Side-chain substitutions in a minibinder against a Vibrionaceae four-helix bundle protein

Target sequence: MDKTSFAELPIKLSHPIVSLYRLLDEKKEHSQSLGEQNSILELQLYLQNICHLTRTAYSSFITLKSRPMLEQLMRKSFSLERQLDAMAKHHEWLEDSDTQMLKQMGIIMDALSSENKRLSD

Starting binder sequence: MALIPMFADLLEEGKSLVNKLDRAGKYFKKEELEKIAKMPESMRERELKELREIERLINEEIRIFNLFYSRGKKIFKKEAEKELREAGGEGNQ

A model of the two together, with the target as the first chain:
């Protein structure tokens, strides 16, 4: 079926978005048709929203369901931290700007989740 | 039940966005093919290649999101069942 882990899917999703956004941006810049420019803008907006939403969904999942797993990894060994650093250095992860965005979204989602639980109780 | 509705809602919203991307991409392809047909012949091959790459990337995005969606739904369903057991709704499975 497929061999991509669930954790890899948000990262893998970003690869075609970056390439596609650049191609669309170049085409928009050379376009002389308002209709074509609007169509390209619509595509770019959907791509941007899909990317953002997928990262937010994954961050929400990691924050709320995977916390015991993260704690277990931190307690067991720091060799996993070395593996993650190596993967990032080999560009198997998102670009630095995308990584920073995921970190910020994770912080925001944690704050929202805490507020939501407090209001629900 | 202390389910986390944000994850499930985001999955469904993402599915809606991907469906919109698919429709917009097909419309874009149709319009671009008409534009390319009017271009000088020397430019057509390059433009067609670029359009096919755009289509390929859109389809790859849709494919990857659908994997994320289906796996996310399976994980959410398992987690919802776990939360129900821990809340004492059934005692055991």
């Amino acid at each position: 079926m497929d061999k991509t882990s669930f954790a890899e899917l948000p990262i893998k999703l970003s690869h075609p978005i970056v390439s596609l956004y650049r191609l669309l941006d170049e085409k928009k810049e050379h376009s002389q048709s308002l209709g074509e420019q609007n169509s390209i803008l619509e595509l770019q907006l959907y791509l941007q929203n899909i990317c953002h939403l997928t990262r937010t969904a994954y961050s929400s999942f990691i924050t709320l369901k995977s916390r015991p797993m993260l704690e277990q990894l931190m307690r067991k060994s720091f060799s996993l931290e070395r593996q993650l650093d190596a993967m990032a250095k080999h560009h198997e992860w998102l670009e630095d700007s995308d990584t920073q965005m995921l970190k910020q979204m994770g912080i925001i989602m944690d704050a929202l989740s805490s507020e939501n639980k407090r209001l629900s109780d | 039940m202390a389910l986390i509705p944000m994850f499930a809602d985001l999955l469904e919203e993402g599915k809606s966005l991907v469906n919109k991307l698919d429709r917009a991409g097909k419309y874009f392809k149709k319009e671009e093919l008409e534009k390319i047909a009017k271009m000088p012949e020397s430019m057509r091959e390059r433009e067609l290649k670029e359009l096919r790459e755009i289509e390929r990337l859109i389809n790859e995005e849709i494919r990857i999101f659908n994997l994320f969606y289906s796996r996310g739904k399976k994980i959410f369903k398992k987690e919802a069942e776990k939360e129900l057991r821990e809340a004492g709704g059934e005692g055991n499975q």

The target is a four-helix bundle protein from Vibrionaceae, and the 93-residue binder lays two helices against it. Binder helix 1 follows target Y46, I50, L53, A57, F61 and L64, while helix 2 covers target F6, L9, L13, P16, L20 and L23. Target K27 and E36 provide charged partners at one end of this largely nonpolar site.

All structures and binding effects described here are predicted by computation, and none has been measured. Each variant is compared with its parent, the best design up to that point.

1. With F7I and F76L together, the binder is predicted to bind much more tightly. In helix 1, F7 lies against target F6, A57 and F61, whereas I7 meets target S60, F61 and L64. In helix 2, F76 has no persistent partner, but L76 reaches target F61, which binder F68 now also touches. Aliphatic side chains may fit around this target ring better than the bulkier phenylalanines, although neither substitution can be credited alone. Both are carried forward in the new parent.

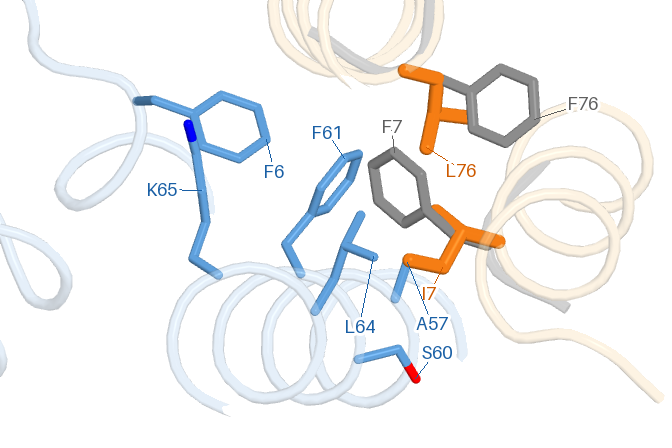
F7I and F76L are shown with old side chains in gray, new ones in orange, and target residues, including F6, F61 and L64, in blue. In every panel, a dashed line is a polar contact in that particular model; only those that persist from model to model count as bonds in the text.

2. The pair L67I and I75R is strongly disfavored by the calculation. In the parent, binder L67 rests on target L9, and binder I75 on target F6 and F61. The variant yields no reliable bound arrangement, so its contacts are unknown. Putting a charge against the aromatic patch is a plausible cause, but the altered branching at position 67 may also contribute. The parent is retained.

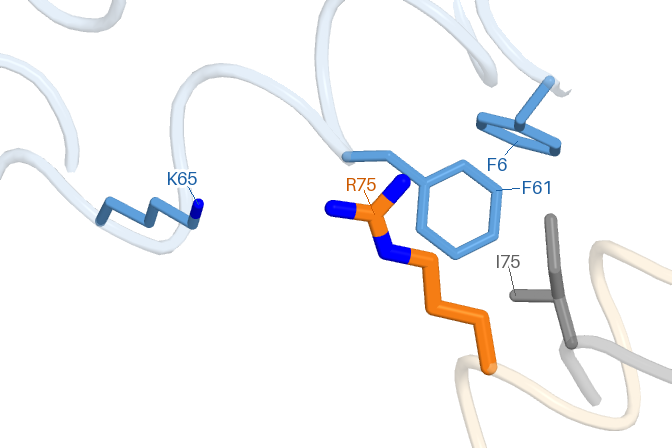
I75R is shown beside target F6, F61 and K65.

3. K20L is expected to reduce affinity greatly and is not kept. The parent's lysine, in helix 1, lies against target Y46, while the leucine variant cannot be placed on the target with confidence. Leucine is ordinarily a reasonable partner for an aromatic ring, so this contact does not explain the loss.

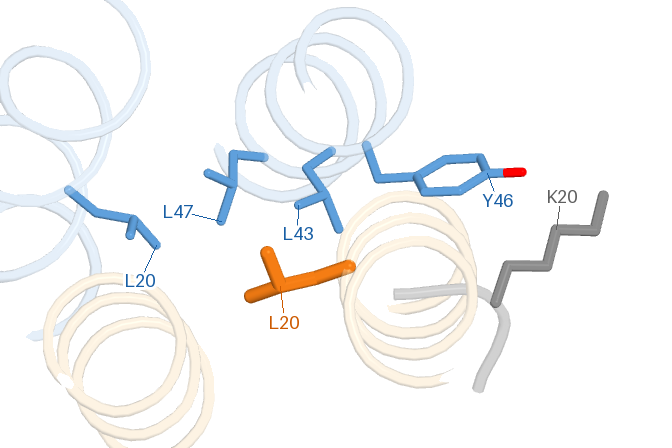
The K20L variant is overlaid on the parent's pose near target L20, L43, Y46 and L47.

4. Predicted binding is improved by E61T. The glutamate in helix 2 sits among target L13, I17 and L47, and the shorter threonine keeps only the contact with I17. Elsewhere, binder E50 gains packing against target L23, and binder R63 no longer lies close to the like charge of target K12. The likely benefit is removal of a carboxylate from nonpolar surroundings, where it sheds water without finding a compensating partner. This variant becomes the parent.

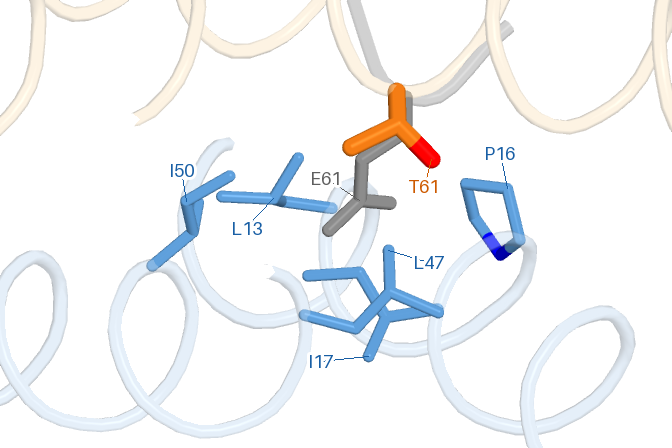
E61T is shown among target L13, P16, I17, L47 and I50.

5. L3V with Y27N leaves predicted binding essentially unchanged. Near the start of helix 1, L3 touches target T63 and L64, and valine retains only L64. Binder Y27 grazes target S39, while asparagine has no lasting contact. These peripheral contacts may matter little, or a new salt bridge from binder E83 to target R67 may offset their loss. Neither substitution is kept.

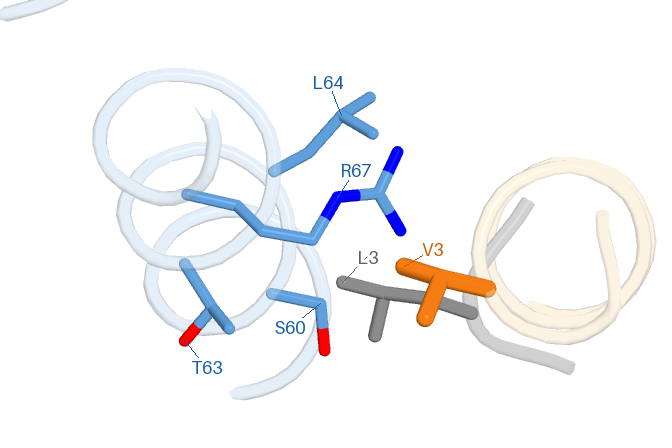
L3V is shown near target S60, T63, L64 and R67.

6. The combination of L17M and F68Y is neither favored nor disfavored by the calculation. Methionine keeps the leucine's contacts with target N49 and I50 and adds Y46. In helix 2, tyrosine stays in the phenylalanine's pocket among target F6, L9, P10, T54 and Y58, forming hydrogen bonds to the backbone of T54 and Y58 but losing A57 and F61. The new bonds may only repay the cost of burying a hydroxyl group. The parent stands.

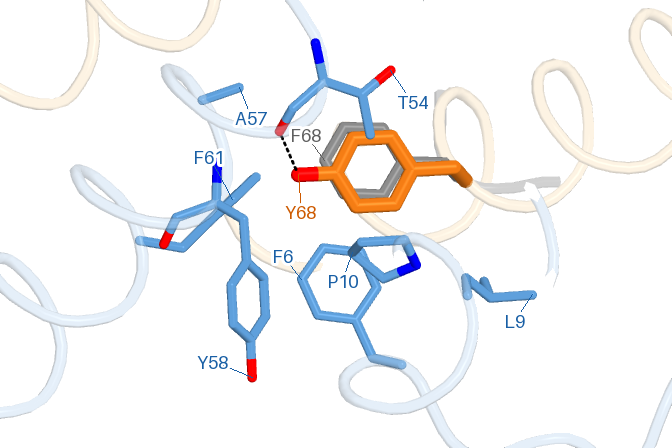
F68Y is shown with target residues including F6, L9, T54 and Y58.

7. Q93E is expected to have no appreciable effect on affinity. Neither glutamine nor glutamate makes a stable target contact from the binder's C-terminal loop, so the added charge presumably remains in solvent. It is not carried forward.

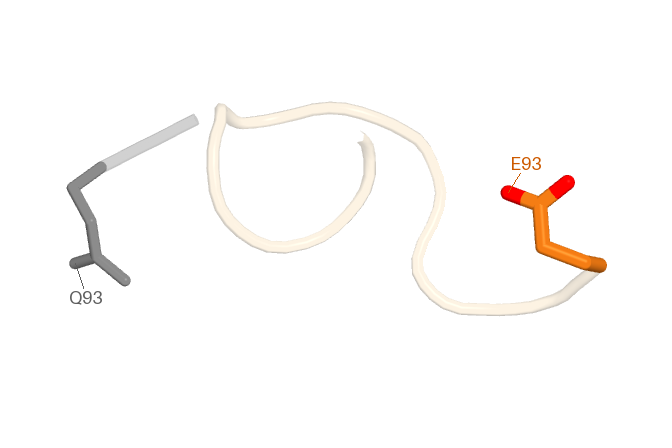
Q93E is shown with the parent overlaid on the variant's pose and no target residue close enough to draw.

8. A variant carrying I7L and T61I is predicted to bind about as tightly as the parent. Leucine adds target A57 to the existing contacts with S60, F61 and L64. Isoleucine at position 61 extends from target I17 to L13 and P16. Binder L10, I54 and I58, however, lose contact with target T56, L24 and L20, respectively. Packing appears to be redistributed with no net benefit, and the parent is retained.

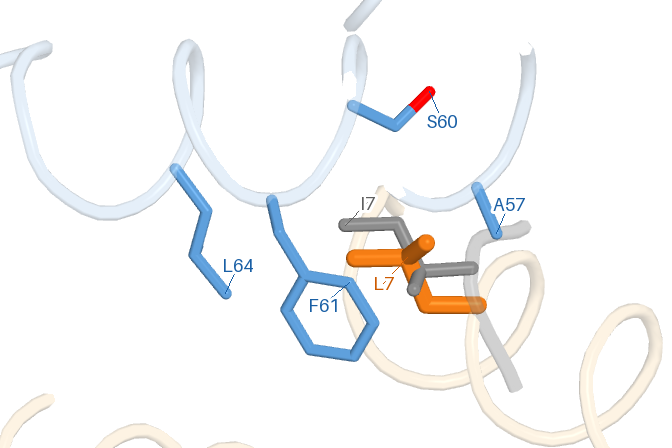
I7L is shown against target A57, S60, F61 and L64.

9. Predicted binding is about the same with E32A. Toward the end of helix 1, the glutamate forms a salt bridge with target K27 but also lies near the negative charge of target E36. Alanine engages neither. Removing an attraction and a repulsion together may explain the even result, and the parent keeps E32.

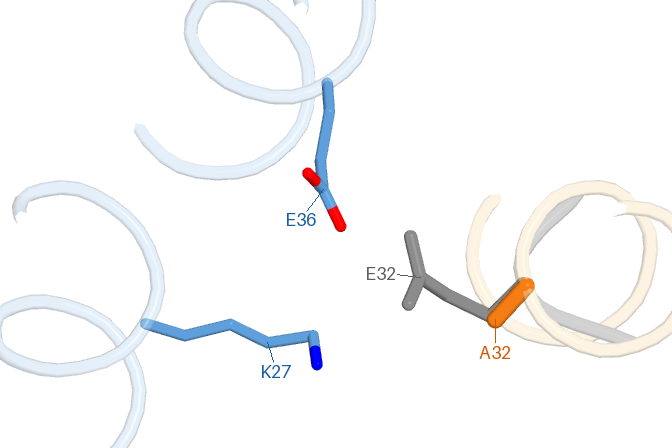
E32A is shown with target K27 and E36.

10. K20A makes little difference to predicted binding and is not adopted. Alanine touches target Y46, as lysine does. The lysine's charge and length therefore seem dispensable, which suggests that the K20L result reflects a difficulty with leucine itself.

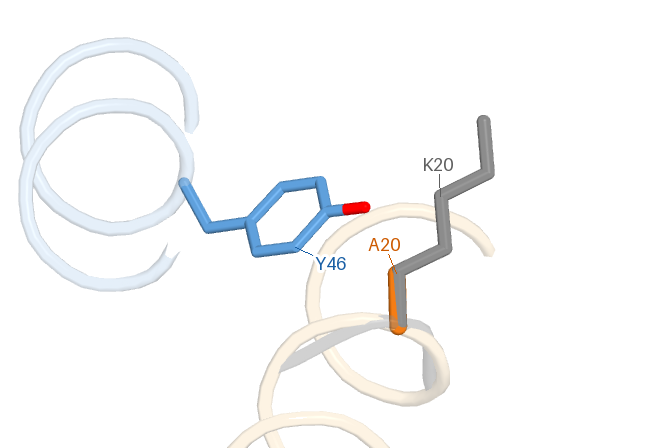
K20A is shown next to target Y46.

11. Together, I4V and L17Q are expected to leave affinity much as it was. Valine preserves the isoleucine's contact with target L64. Glutamine, like leucine, lies against target N49 and I50, and it adds a hydrogen bond to N49, while binder L10 loses target L53. Position 17 seems to tolerate a polar group that has a partner. The parent is unchanged.

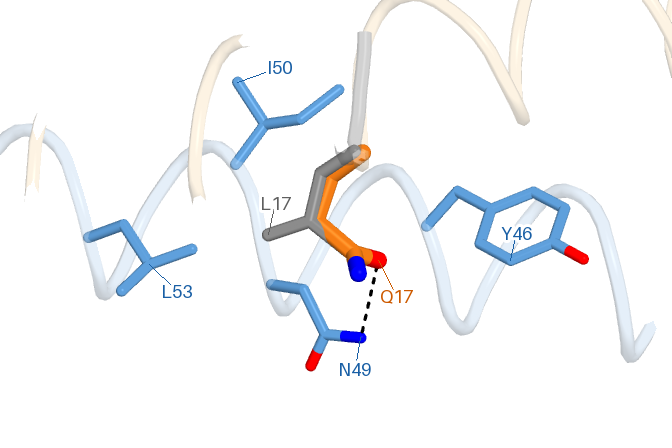
L17Q is shown near target Y46, N49, I50 and L53.

12. The calculation shows no clear preference between I4A and the parent, which is retained. Isoleucine rests against target L64, whereas alanine scarcely reaches it. This contact appears to contribute little, perhaps because binder L3 and I7 also cover that leucine.

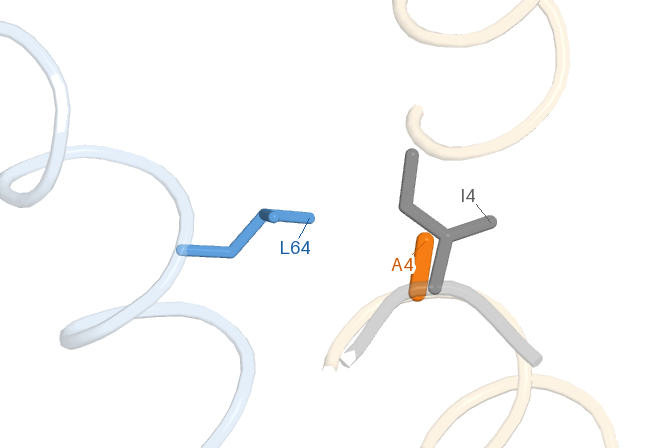
I4A is shown beside target L64.

13. With G14F and E60I, the binder is predicted to bind far more weakly. G14 in helix 1 only brushes target L53, whereas phenylalanine meets target I50, L53 and T54. Binder position 60 touches target P16 before and after. Meanwhile, binder L10, I64 and F68 lose target L53, P16 and T54, respectively. A ring in place of glycine may wedge the helices apart, though its effect cannot be separated from that of E60I. Both substitutions are discarded.

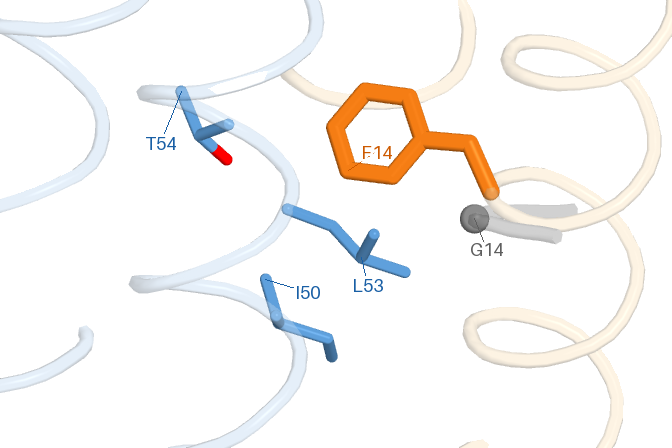
G14F is shown against target I50, L53 and T54.

14. R71E combined with E79V leaves predicted binding effectively unchanged. Glutamate at position 71 keeps the arginine's contact with target F6 but loses its hydrogen bond to the backbone of target T4. Farther along helix 2, valine touches target L64 just as E79 does. The hydrogen bond appears inessential, possibly because water can replace it. The parent stands.

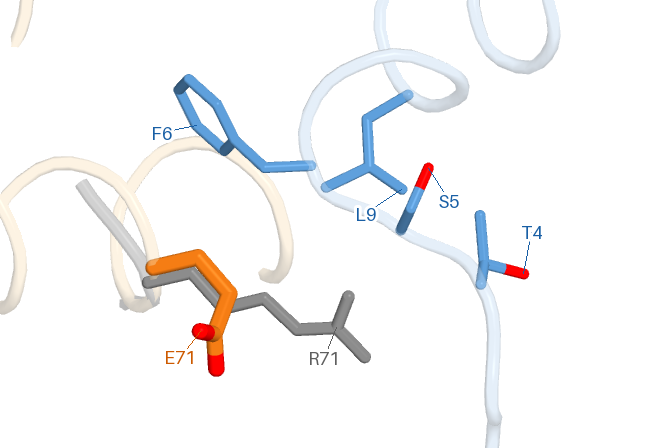
R71E is shown near target T4, S5, F6 and L9.

15. No clear change in affinity is expected from L10Y with L67F. Tyrosine covers target L53, T56 and A57, as the leucine does. Phenylalanine keeps the contact with target L9 and, along with binder I64, reaches target M1. Contacts with a potentially mobile chain end may be worth little, and neither substitution is kept.

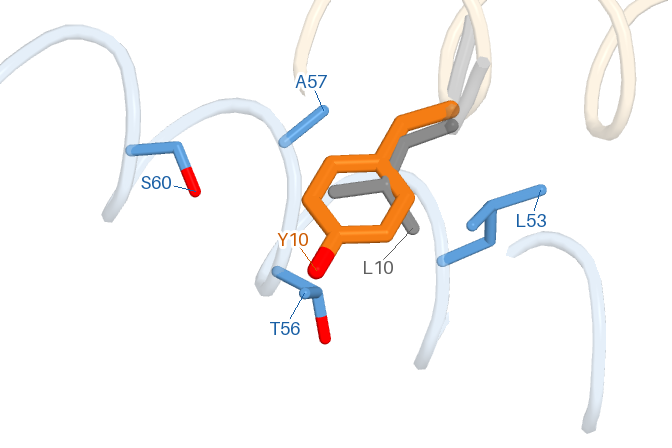
L10Y is shown alongside target L53, T56, A57 and S60.

16. Predicted binding is reduced by F65I. The phenylalanine in helix 2 touches target L13, and isoleucine keeps that contact while adding target I50. Binder I64 shifts from target P16 to L9, and binder Y69 gains a hydrogen bond to target T54, but binder V18 and I54 lose target I50 and L20, respectively. The ring may support the packing of both binder helices in a way that isoleucine cannot. The parent is retained.

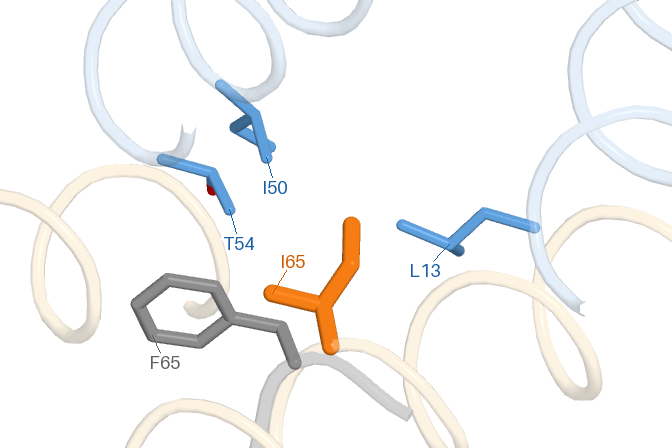
F65I is shown with target L13, I50 and T54.

The best design overall is variant 4, which carries F7I, E61T and F76L and is predicted to bind much more tightly than the starting binder.

Final binder sequence: MALIPMIADLLEEGKSLVNKLDRAGKYFKKEELEKIAKMPESMRERELKELREIERLINETIRIFNLFYSRGKKILKKEAEKELREAGGEGNQ

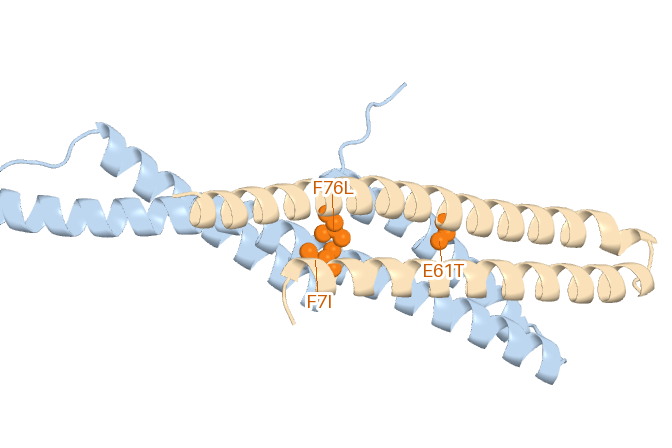
The final complex is shown with the target in pale blue, the binder in pale orange, and the side chains changed by F7I, E61T and F76L as orange spheres.

For this target, the predictions favor a closely fitted nonpolar face spread across both binder helices. Around target F61, they favor aliphatic residues at binder positions 7 and 76, alongside I75. Binder position 61, facing target I17, is best served by an uncharged side chain such as threonine. Phenylalanine is preferred to isoleucine at position 65, and an aromatic ring at 68 occupies the pocket between target F6 and Y58. Binder L21, F28, I54, L57 and I64 complete the modelled nonpolar face, with E47 and E50 pairing with target K27, although these positions remain untested.

Binder positions 3, 4, 10, 17, 27, 32, 71, 79 and 93 accept the replacements tried, and extra contacts or hydrogen bonds do not in themselves improve predicted binding. The calculation disfavors glutamate at 61 and leucine at 20. On the less certain evidence of paired substitutions, it also favors keeping position 14 small and keeping charge away from position 75.